Engineer: The target is a bacterial helix-turn-helix (HTH) domain.

Target sequence: MSANERRAEIMRIMVARRQENMQVLASELGVSDRTIRNDIVALTAEYPLETYRGNGGGVRIAEWYHPHKNIMSQEQISVLEQLMEKADDAQKKVLDQMLREYGSNKYRPAV

Starting nanobody sequence: QLQLVESGGGLVQPGGSLRLSCEASGFIKEILPSGWYRQAPGKQRELVAFILRGGRTYYADSVKGRFTISRDNAKNTVYLQMNSLRPEDTAIYYCATLGLDDETDLTLKFYWGKGTPVTVSS

Structure prediction before any mutation:
Amino acid sequence: MSANERRAEIMRIMVARRQENMQVLASELGVSDRTIRNDIVALTAEYPLETYRGNGGGVRIAEWYHPHKNIMSQEQISVLEQLMEKADDAQKKVLDQMLREYGSNKYRPAV
Amino acid sequence: QLQLVESGGGLVQPGGSLRLSCEASGFIKEILPSGWYRQAPGKQRELVAFILRGGRTYYADSVKGRFTISRDNAKNTVYLQMNSLRPEDTAIYYCATLGLDDETDLTLKFYWGKGTPVTVSS
């Protein structure tokens, strides 16, 4: 995986999760914590990311940054809403993230 | 020790204009991502405008077309030109800069100014 591919994946993760530990990112991407920290510094040229210390450190994306508004159709949103009713707690968390980031105004308050 | 000093706030009539300045001083090696936030009484602090190191800008929907963020890299100063001001723009305006806190562990954090009050007359 190239540095550009890795940095694109970091942004996909950060947009979806909003906050994550450095060590989790390093483990998921198969690189060192230092490599992730260097990537975050490079990404701040184009994206509003910050880091924080404690418990191995972490990365946070600005709460106002939502690049994927209204990408899903109403049909797609309706299917996800129906699945949410039967989902377990872990599935509900992921489904809610998808609806919040990619759905319509129905699931995302104005920023 | 990076320090941010805002200026340019004050009292203005609706429809008027103000230009806020945020001068960064201390140890600055490079262009820093910077922005303006505001906080009205009883409300949460909100983004007004932000400019990244590469020059890309972001604006709150409520200020698009009226406010313009810009940067003078030679002066380490970020500006907010506020036109067509409305009473709803009344708030304390804060400058924020994303800077490297520790080069050893590459910690990035926001540094904040003390704020400059803006009042658009009733």

Analyst: All structures and binding outcomes discussed here are computed, not measured.

Engineer: Numbering sequentially along each chain, the first edit is leucine 108 to alanine in the binder's CDR3. What happens?

Analyst: Leu108 rests against target Ile40 and Val41, and its backbone hydrogen-bonds to Thr51. The edit is expected to enhance affinity, so it is carried forward. Ala108 keeps the backbone bonds and meets target Thr44, while several contacts shift elsewhere. A small side chain may let the loop sit more comfortably against the target's strand.

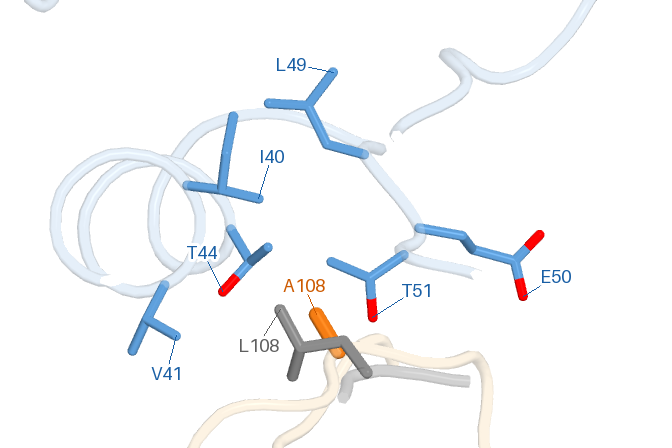
Leucine 108 to alanine near target Ile40, Val41, Thr44 and Thr51, with the old side chain gray, the new one orange and target residues blue. The close-ups each come from a single predicted structure, whose polar contacts are dashed; the description keeps to bonds found in a majority of the models.

Engineer: What about proline 33 to tryptophan in CDR1?

Analyst: Pro33 lies against target Ala45. This variant ranks far worse than the best design so far and is dropped. No reliable bound arrangement emerges, so I can only infer that the large indole cannot fit where the compact proline does.

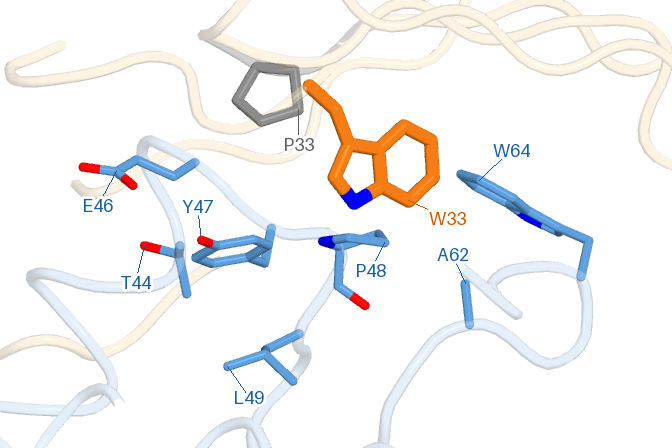
Proline 33 to tryptophan, overlaid on the earlier pose near target Thr44, Pro48 and Trp64.

Engineer: And lysine 109 to histidine in CDR3?

Analyst: Lys109 only grazes target Glu50. The edit is predicted to be harmful, so lysine stays. Histidine makes fuller contact with Glu50, but binder Leu106 loses target Arg34. Giving up a positive charge near a glutamate may cost more than the added contact returns.

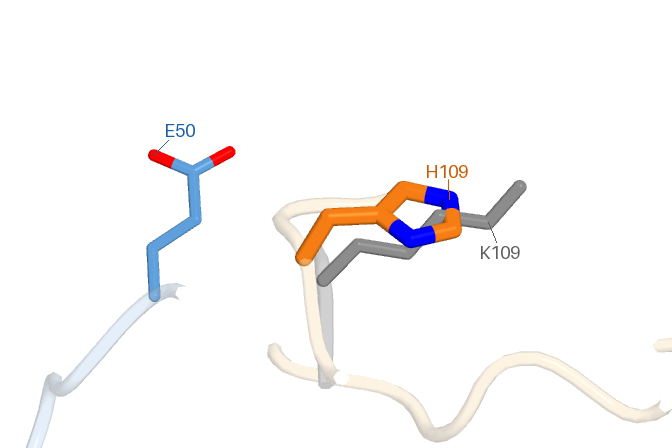
Lysine 109 to histidine beside target Glu50.

Engineer: How does leucine 98 to isoleucine fare, also in CDR3?

Analyst: Leu98 contacts target Thr44, Pro48 and Leu49. The edit is predicted to be harmless but brings no gain, and leucine is retained. Of those partners, Ile98 keeps only Pro48, which suggests some latitude in how a hydrophobic side chain fills this spot.

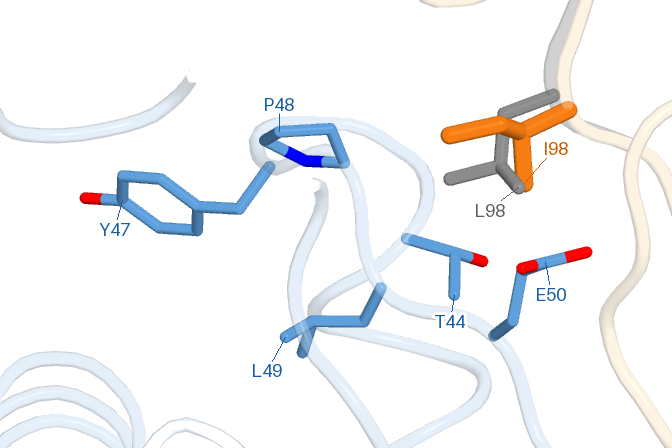
Leucine 98 to isoleucine near target Thr44, Pro48 and Leu49.

Engineer: What if proline 33 to methionine comes with two CDR2 edits, phenylalanine 50 to asparagine and arginine 56 to glycine?

Analyst: Pro33 touches target Ala45, Phe50 leans on target Trp64, and Arg56 hydrogen-bonds to the backbone of target Pro67. The variant is expected to be a much weaker binder and is set aside. It has no convincing placement on the target. Lost aromatic packing could contribute, but the three effects cannot be separated.

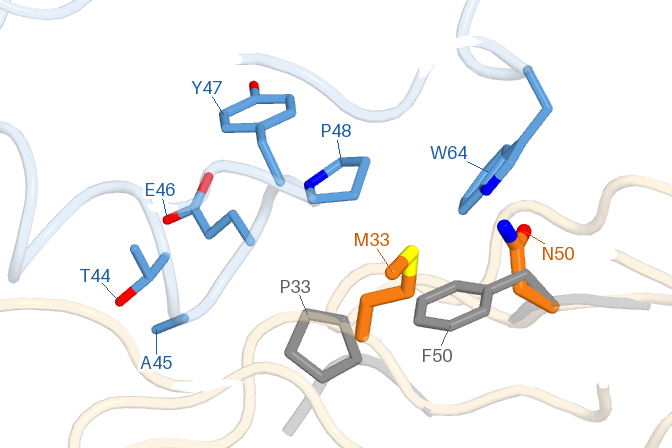
Proline 33 to methionine and phenylalanine 50 to asparagine, overlaid on the earlier pose near target Ala45, Pro48 and Trp64.

Engineer: What does leucine 100 to tryptophan do in CDR3?

Analyst: Leu100 sits against target Val41. Tryptophan underperforms in silico and is not kept. It only skims target Val41 and Thr44, although some contacts form elsewhere. The broad, rigid ring probably fits this helix surface less well than leucine.

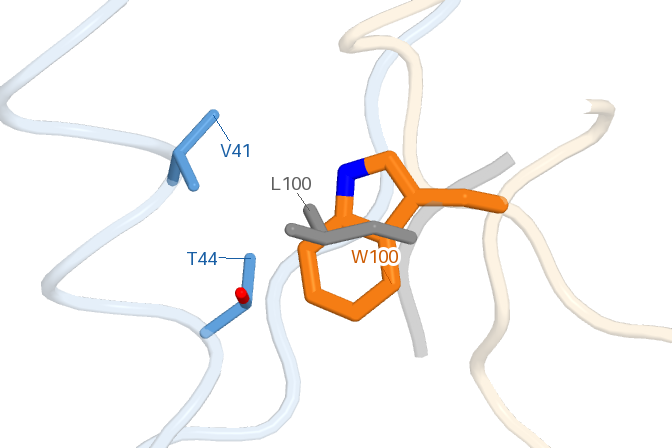
Leucine 100 to tryptophan beside target Val41 and Thr44.

Engineer: And phenylalanine 110 to tryptophan, further along that loop?

Analyst: Phe110 lies against target Glu50 and hydrogen-bonds to it through the backbone. This edit is expected to reduce affinity, so it is left out. Trp110 still contacts Glu50, but a side-chain hydrogen bond replaces the backbone one. The larger ring may pull the main chain out of position.

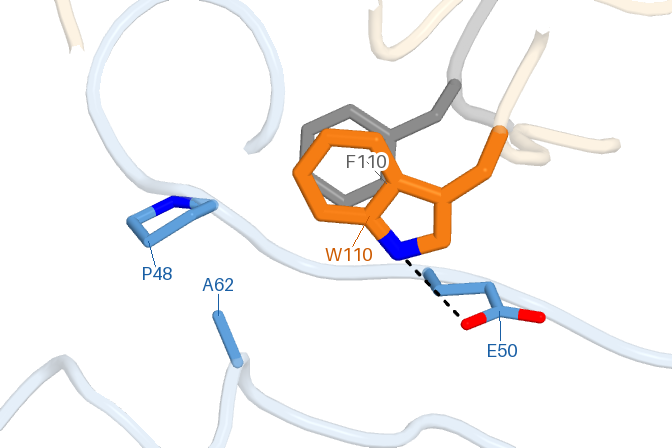
Phenylalanine 110 to tryptophan near target Pro48, Glu50 and Ala62.

Engineer: In CDR2, how about leucine 52 to histidine, arginine 53 to tyrosine and tyrosine 58 to phenylalanine together?

Analyst: Leu52 touches target Tyr65, and Tyr58 touches target Trp64 and Tyr65. Binder Arg53 contacts target Ala45 and forms a salt bridge with Glu46. The combination ranks far worse and is discarded. Its binding geometry is unresolved, so there are no contacts to show which edit is responsible.

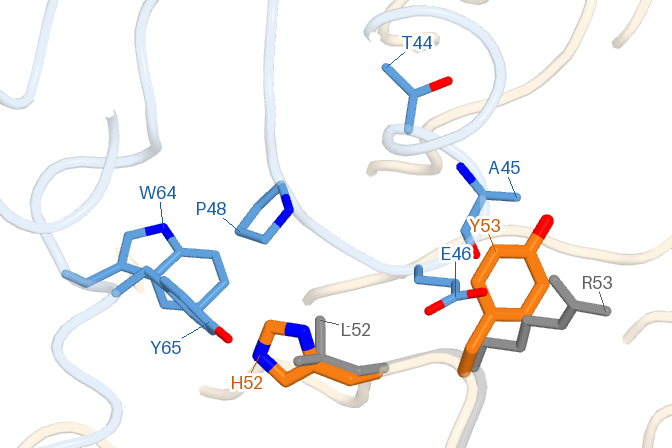
Leucine 52 to histidine and arginine 53 to tyrosine, overlaid on the earlier pose near target Ala45, Glu46 and Tyr65.

Engineer: What about leucine 52 to valine alone?

Analyst: Leu52 again starts against target Tyr65. Valine outperforms it in silico and joins the best design so far. Val52 contacts target Ala45 and Glu46 instead. Binder Arg53 gains a backbone-to-backbone hydrogen bond with Ala45 while losing its salt bridge. The shorter side chain may let CDR2 settle against the end of the target's helix.

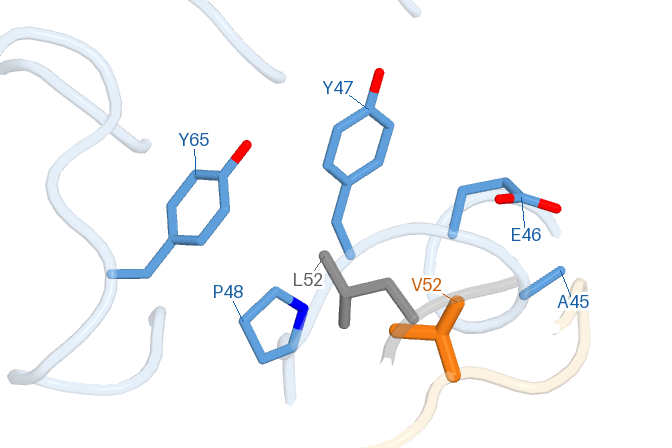
Leucine 52 to valine near target Ala45, Glu46 and Tyr65.

Engineer: How does proline 33 to leucine compare?

Analyst: In the best design so far, Pro33 just brushes target Thr44. Leucine is predicted to be very harmful, and proline remains. No dependable complex is modelled. With so little direct contact at stake, proline's value may lie in its compactness or its restraint of the backbone.

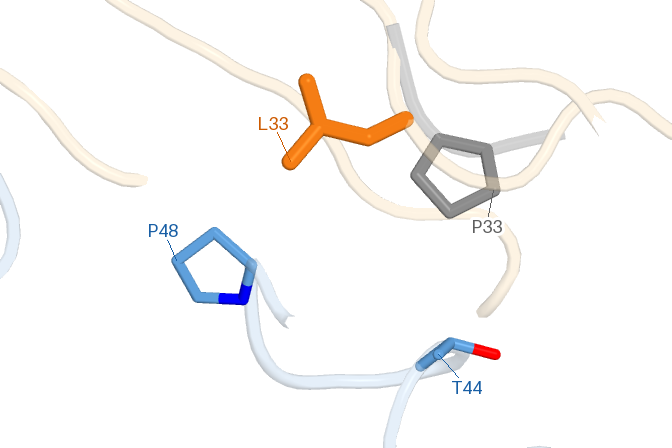
Proline 33 to leucine near target Thr44 and Pro48.

Engineer: And phenylalanine 50 to leucine?

Analyst: Phe50 nestles against target Pro48 and Trp64. The edit is expected to reduce affinity sharply and is rejected. The binder no longer has a well-defined position on the target. Leucine is also hydrophobic, so those two target rings probably need a broad aromatic face.

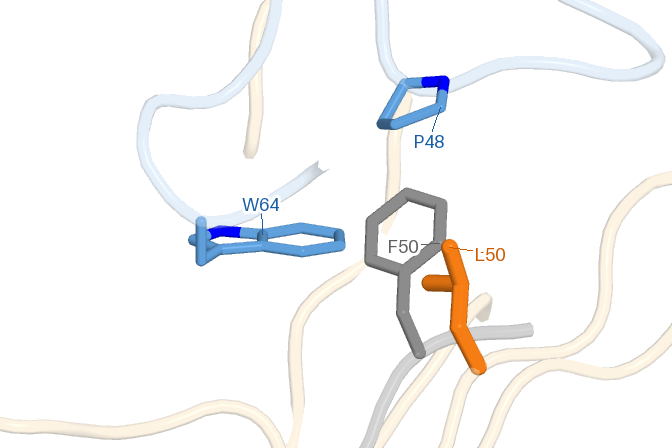
Phenylalanine 50 to leucine beside target Pro48 and Trp64.

Engineer: What comes of combining glycine 54 to asparagine in CDR2 with aspartate 105 to serine and leucine 106 to serine in CDR3?

Analyst: Gly54 shares a backbone hydrogen bond with target Ala45. Asp105 makes a backbone bond to target Arg37 and a salt bridge with target Arg53, while Leu106 covers target Arg37, Asn38 and Val41. The variant ranks worse and is not adopted. Asn54 hydrogen-bonds to target Glu46, but Ser105 has no lasting contact and Ser106 scarcely reaches target Val41 and Thr51. The lost charge pairing and packing may outweigh the new bonds, though no edit is isolated.

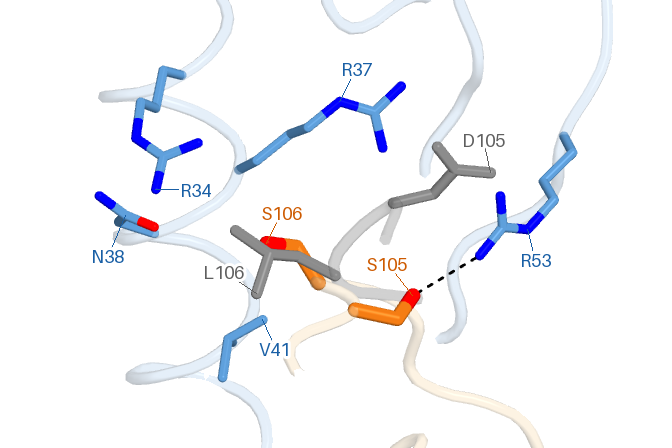
Leucine 106 to serine and aspartate 105 to serine near target Arg37, Asn38, Val41 and Arg53.

Engineer: Suppose the binder takes arginine 53 to isoleucine, threonine 107 to glutamine and phenylalanine 110 to tyrosine?

Analyst: Binder Arg53 touches target Ala45 and shares a backbone bond with it. In CDR3, Thr107 lightly contacts target Thr51 and Arg53, and Phe110 engages target Glu50. This variant is expected to be a stronger binder, and all three edits carry forward. Ile53 and Tyr110 preserve the earlier contacts, while Gln107 hydrogen-bonds to target Thr51 and lies against target Arg53. Glutamine's longer reach is a plausible reason, but the gain belongs to the set.

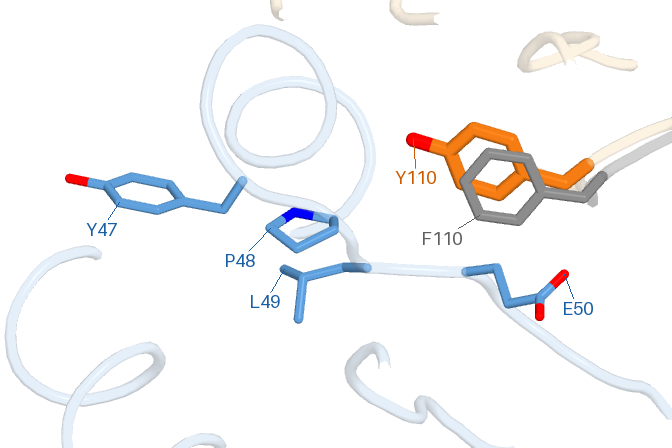
Phenylalanine 110 to tyrosine near target Pro48, Leu49 and Glu50.

Engineer: What about valine 52 to arginine, leucine 106 to histidine and glutamine 107 to aspartate?

Analyst: Val52 contacts target Glu46, Leu106 meets target Arg37 and Asn38, and Gln107 engages target Thr51 and Arg53. The trio underperforms badly in silico and is dropped. It yields no trustworthy binding mode. Putting polar groups where hydrocarbons had packed could be costly, but the cause is uncertain.

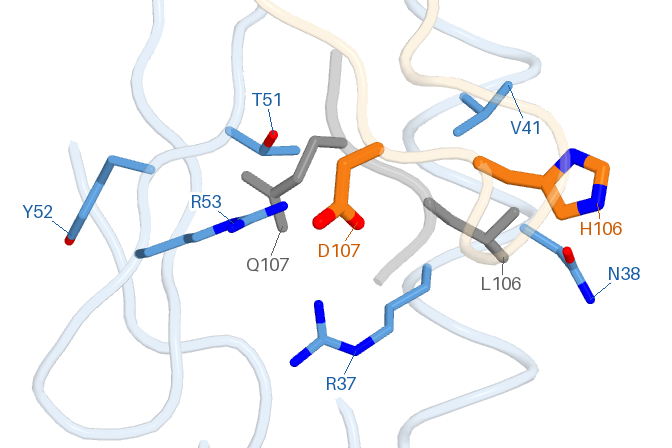
Glutamine 107 to aspartate and leucine 106 to histidine, overlaid on the earlier pose near target Arg37, Asn38, Thr51 and Arg53.

Engineer: How does alanine 108 to threonine do?

Analyst: Ala108 holds target Thr51 through backbone hydrogen bonds. Threonine ranks far worse, so alanine stays. Thr108 keeps those bonds and adds another, yet binder Tyr110 loses its backbone bond to target Glu50, and binder Tyr37 loses packing against target Trp64. Since even the larger leucine could be accommodated here, the trouble may be branching or polarity right beside the backbone.

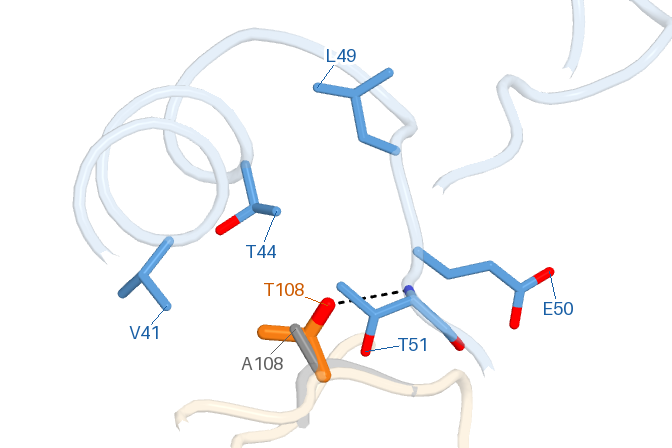
Alanine 108 to threonine near target Val41, Thr44, Glu50 and Thr51.

Engineer: And proline 33 to glutamine with isoleucine 53 to phenylalanine and glycine 54 to tyrosine?

Analyst: Pro33 and Ile53 both rest on target Ala45, and the backbones of Ile53 and Gly54 bond to target Ala45 and Glu46, respectively. Together the edits are predicted to be very harmful, and none is kept. No clear bound structure results. Three larger side chains may crowd the helix end, though losing proline could be enough.

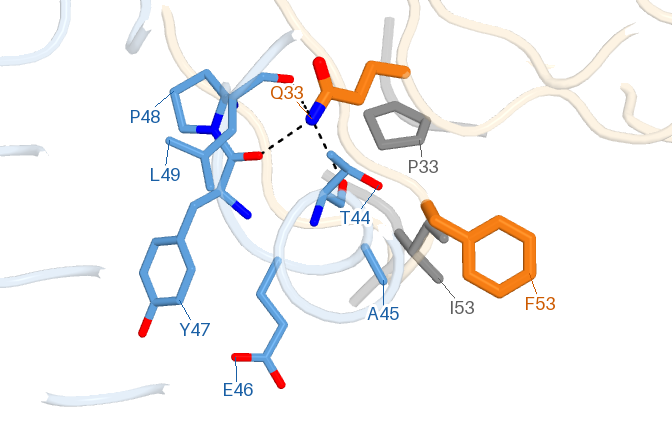
Proline 33 to glutamine and isoleucine 53 to phenylalanine near target Thr44, Ala45 and Glu46.

Engineer: What does tyrosine 58 to glycine do?

Analyst: Tyr58 lies against target Trp64 and Tyr65. The glycine variant is expected to be a far weaker binder, so tyrosine is retained. The variant cannot be placed on the target with any certainty. Removing the ring probably strips away aromatic packing and may also loosen the backbone.

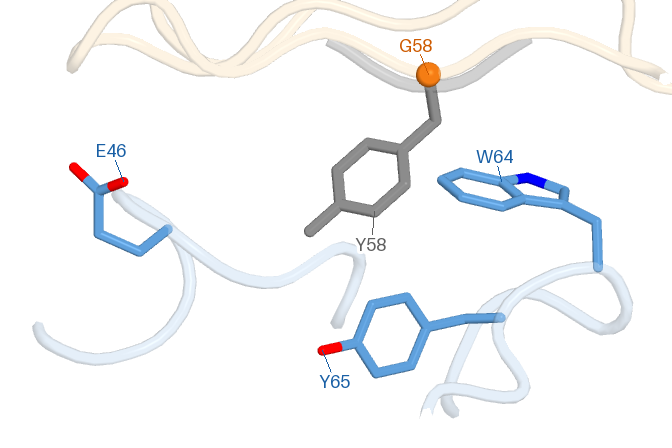
Tyrosine 58 to glycine, overlaid on the earlier pose near target Glu46, Trp64 and Tyr65.

Engineer: Which design ranks best overall?

Analyst: It combines leucine 52 to valine, arginine 53 to isoleucine, threonine 107 to glutamine, leucine 108 to alanine and phenylalanine 110 to tyrosine. It ranks far better than the start, with moderate confidence in its predicted interface.

Final sequence: QLQLVESGGGLVQPGGSLRLSCEASGFIKEILPSGWYRQAPGKQRELVAFIVIGGRTYYADSVKGRFTISRDNAKNTVYLQMNSLRPEDTAIYYCATLGLDDETDLQAKYYWGKGTPVTVSS

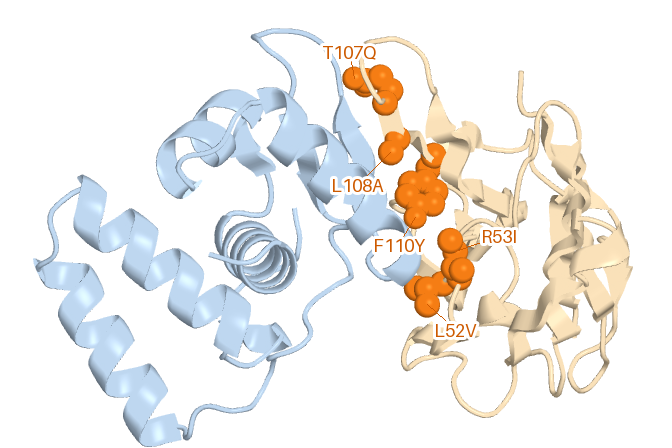
The whole final complex, with the target pale blue, the binder pale orange and side chains that differ from the start as orange spheres.

Engineer: What does this target want from a binder?

Analyst: The predictions favor aromatic rings at binder positions 50 and 58 around target Trp64, supported by framework Tyr37 and Leu47. Near target Ala45 and Glu46, they favor the binder's compact Pro33 and Val52, with backbone hydrogen bonds from positions 53 and 54.

Along the target's strand at Glu50 and Thr51, they favor a small alanine at binder position 108, backbone bonds from 108 and 110, and lysine over histidine at 109. Binder Ile53, Gln107 and Tyr110 are supported as a group. Binder Asp101 and Asp105 complement target Arg53, while leucines at 98 and 106 supply packing.

The predictions disfavor replacing the binder's Pro33, removing the rings at 50 or 58, placing tryptophan at 100 or 110, and putting threonine at 108. An added hydrogen bond or contact does not seem to help when it disturbs the surrounding fit.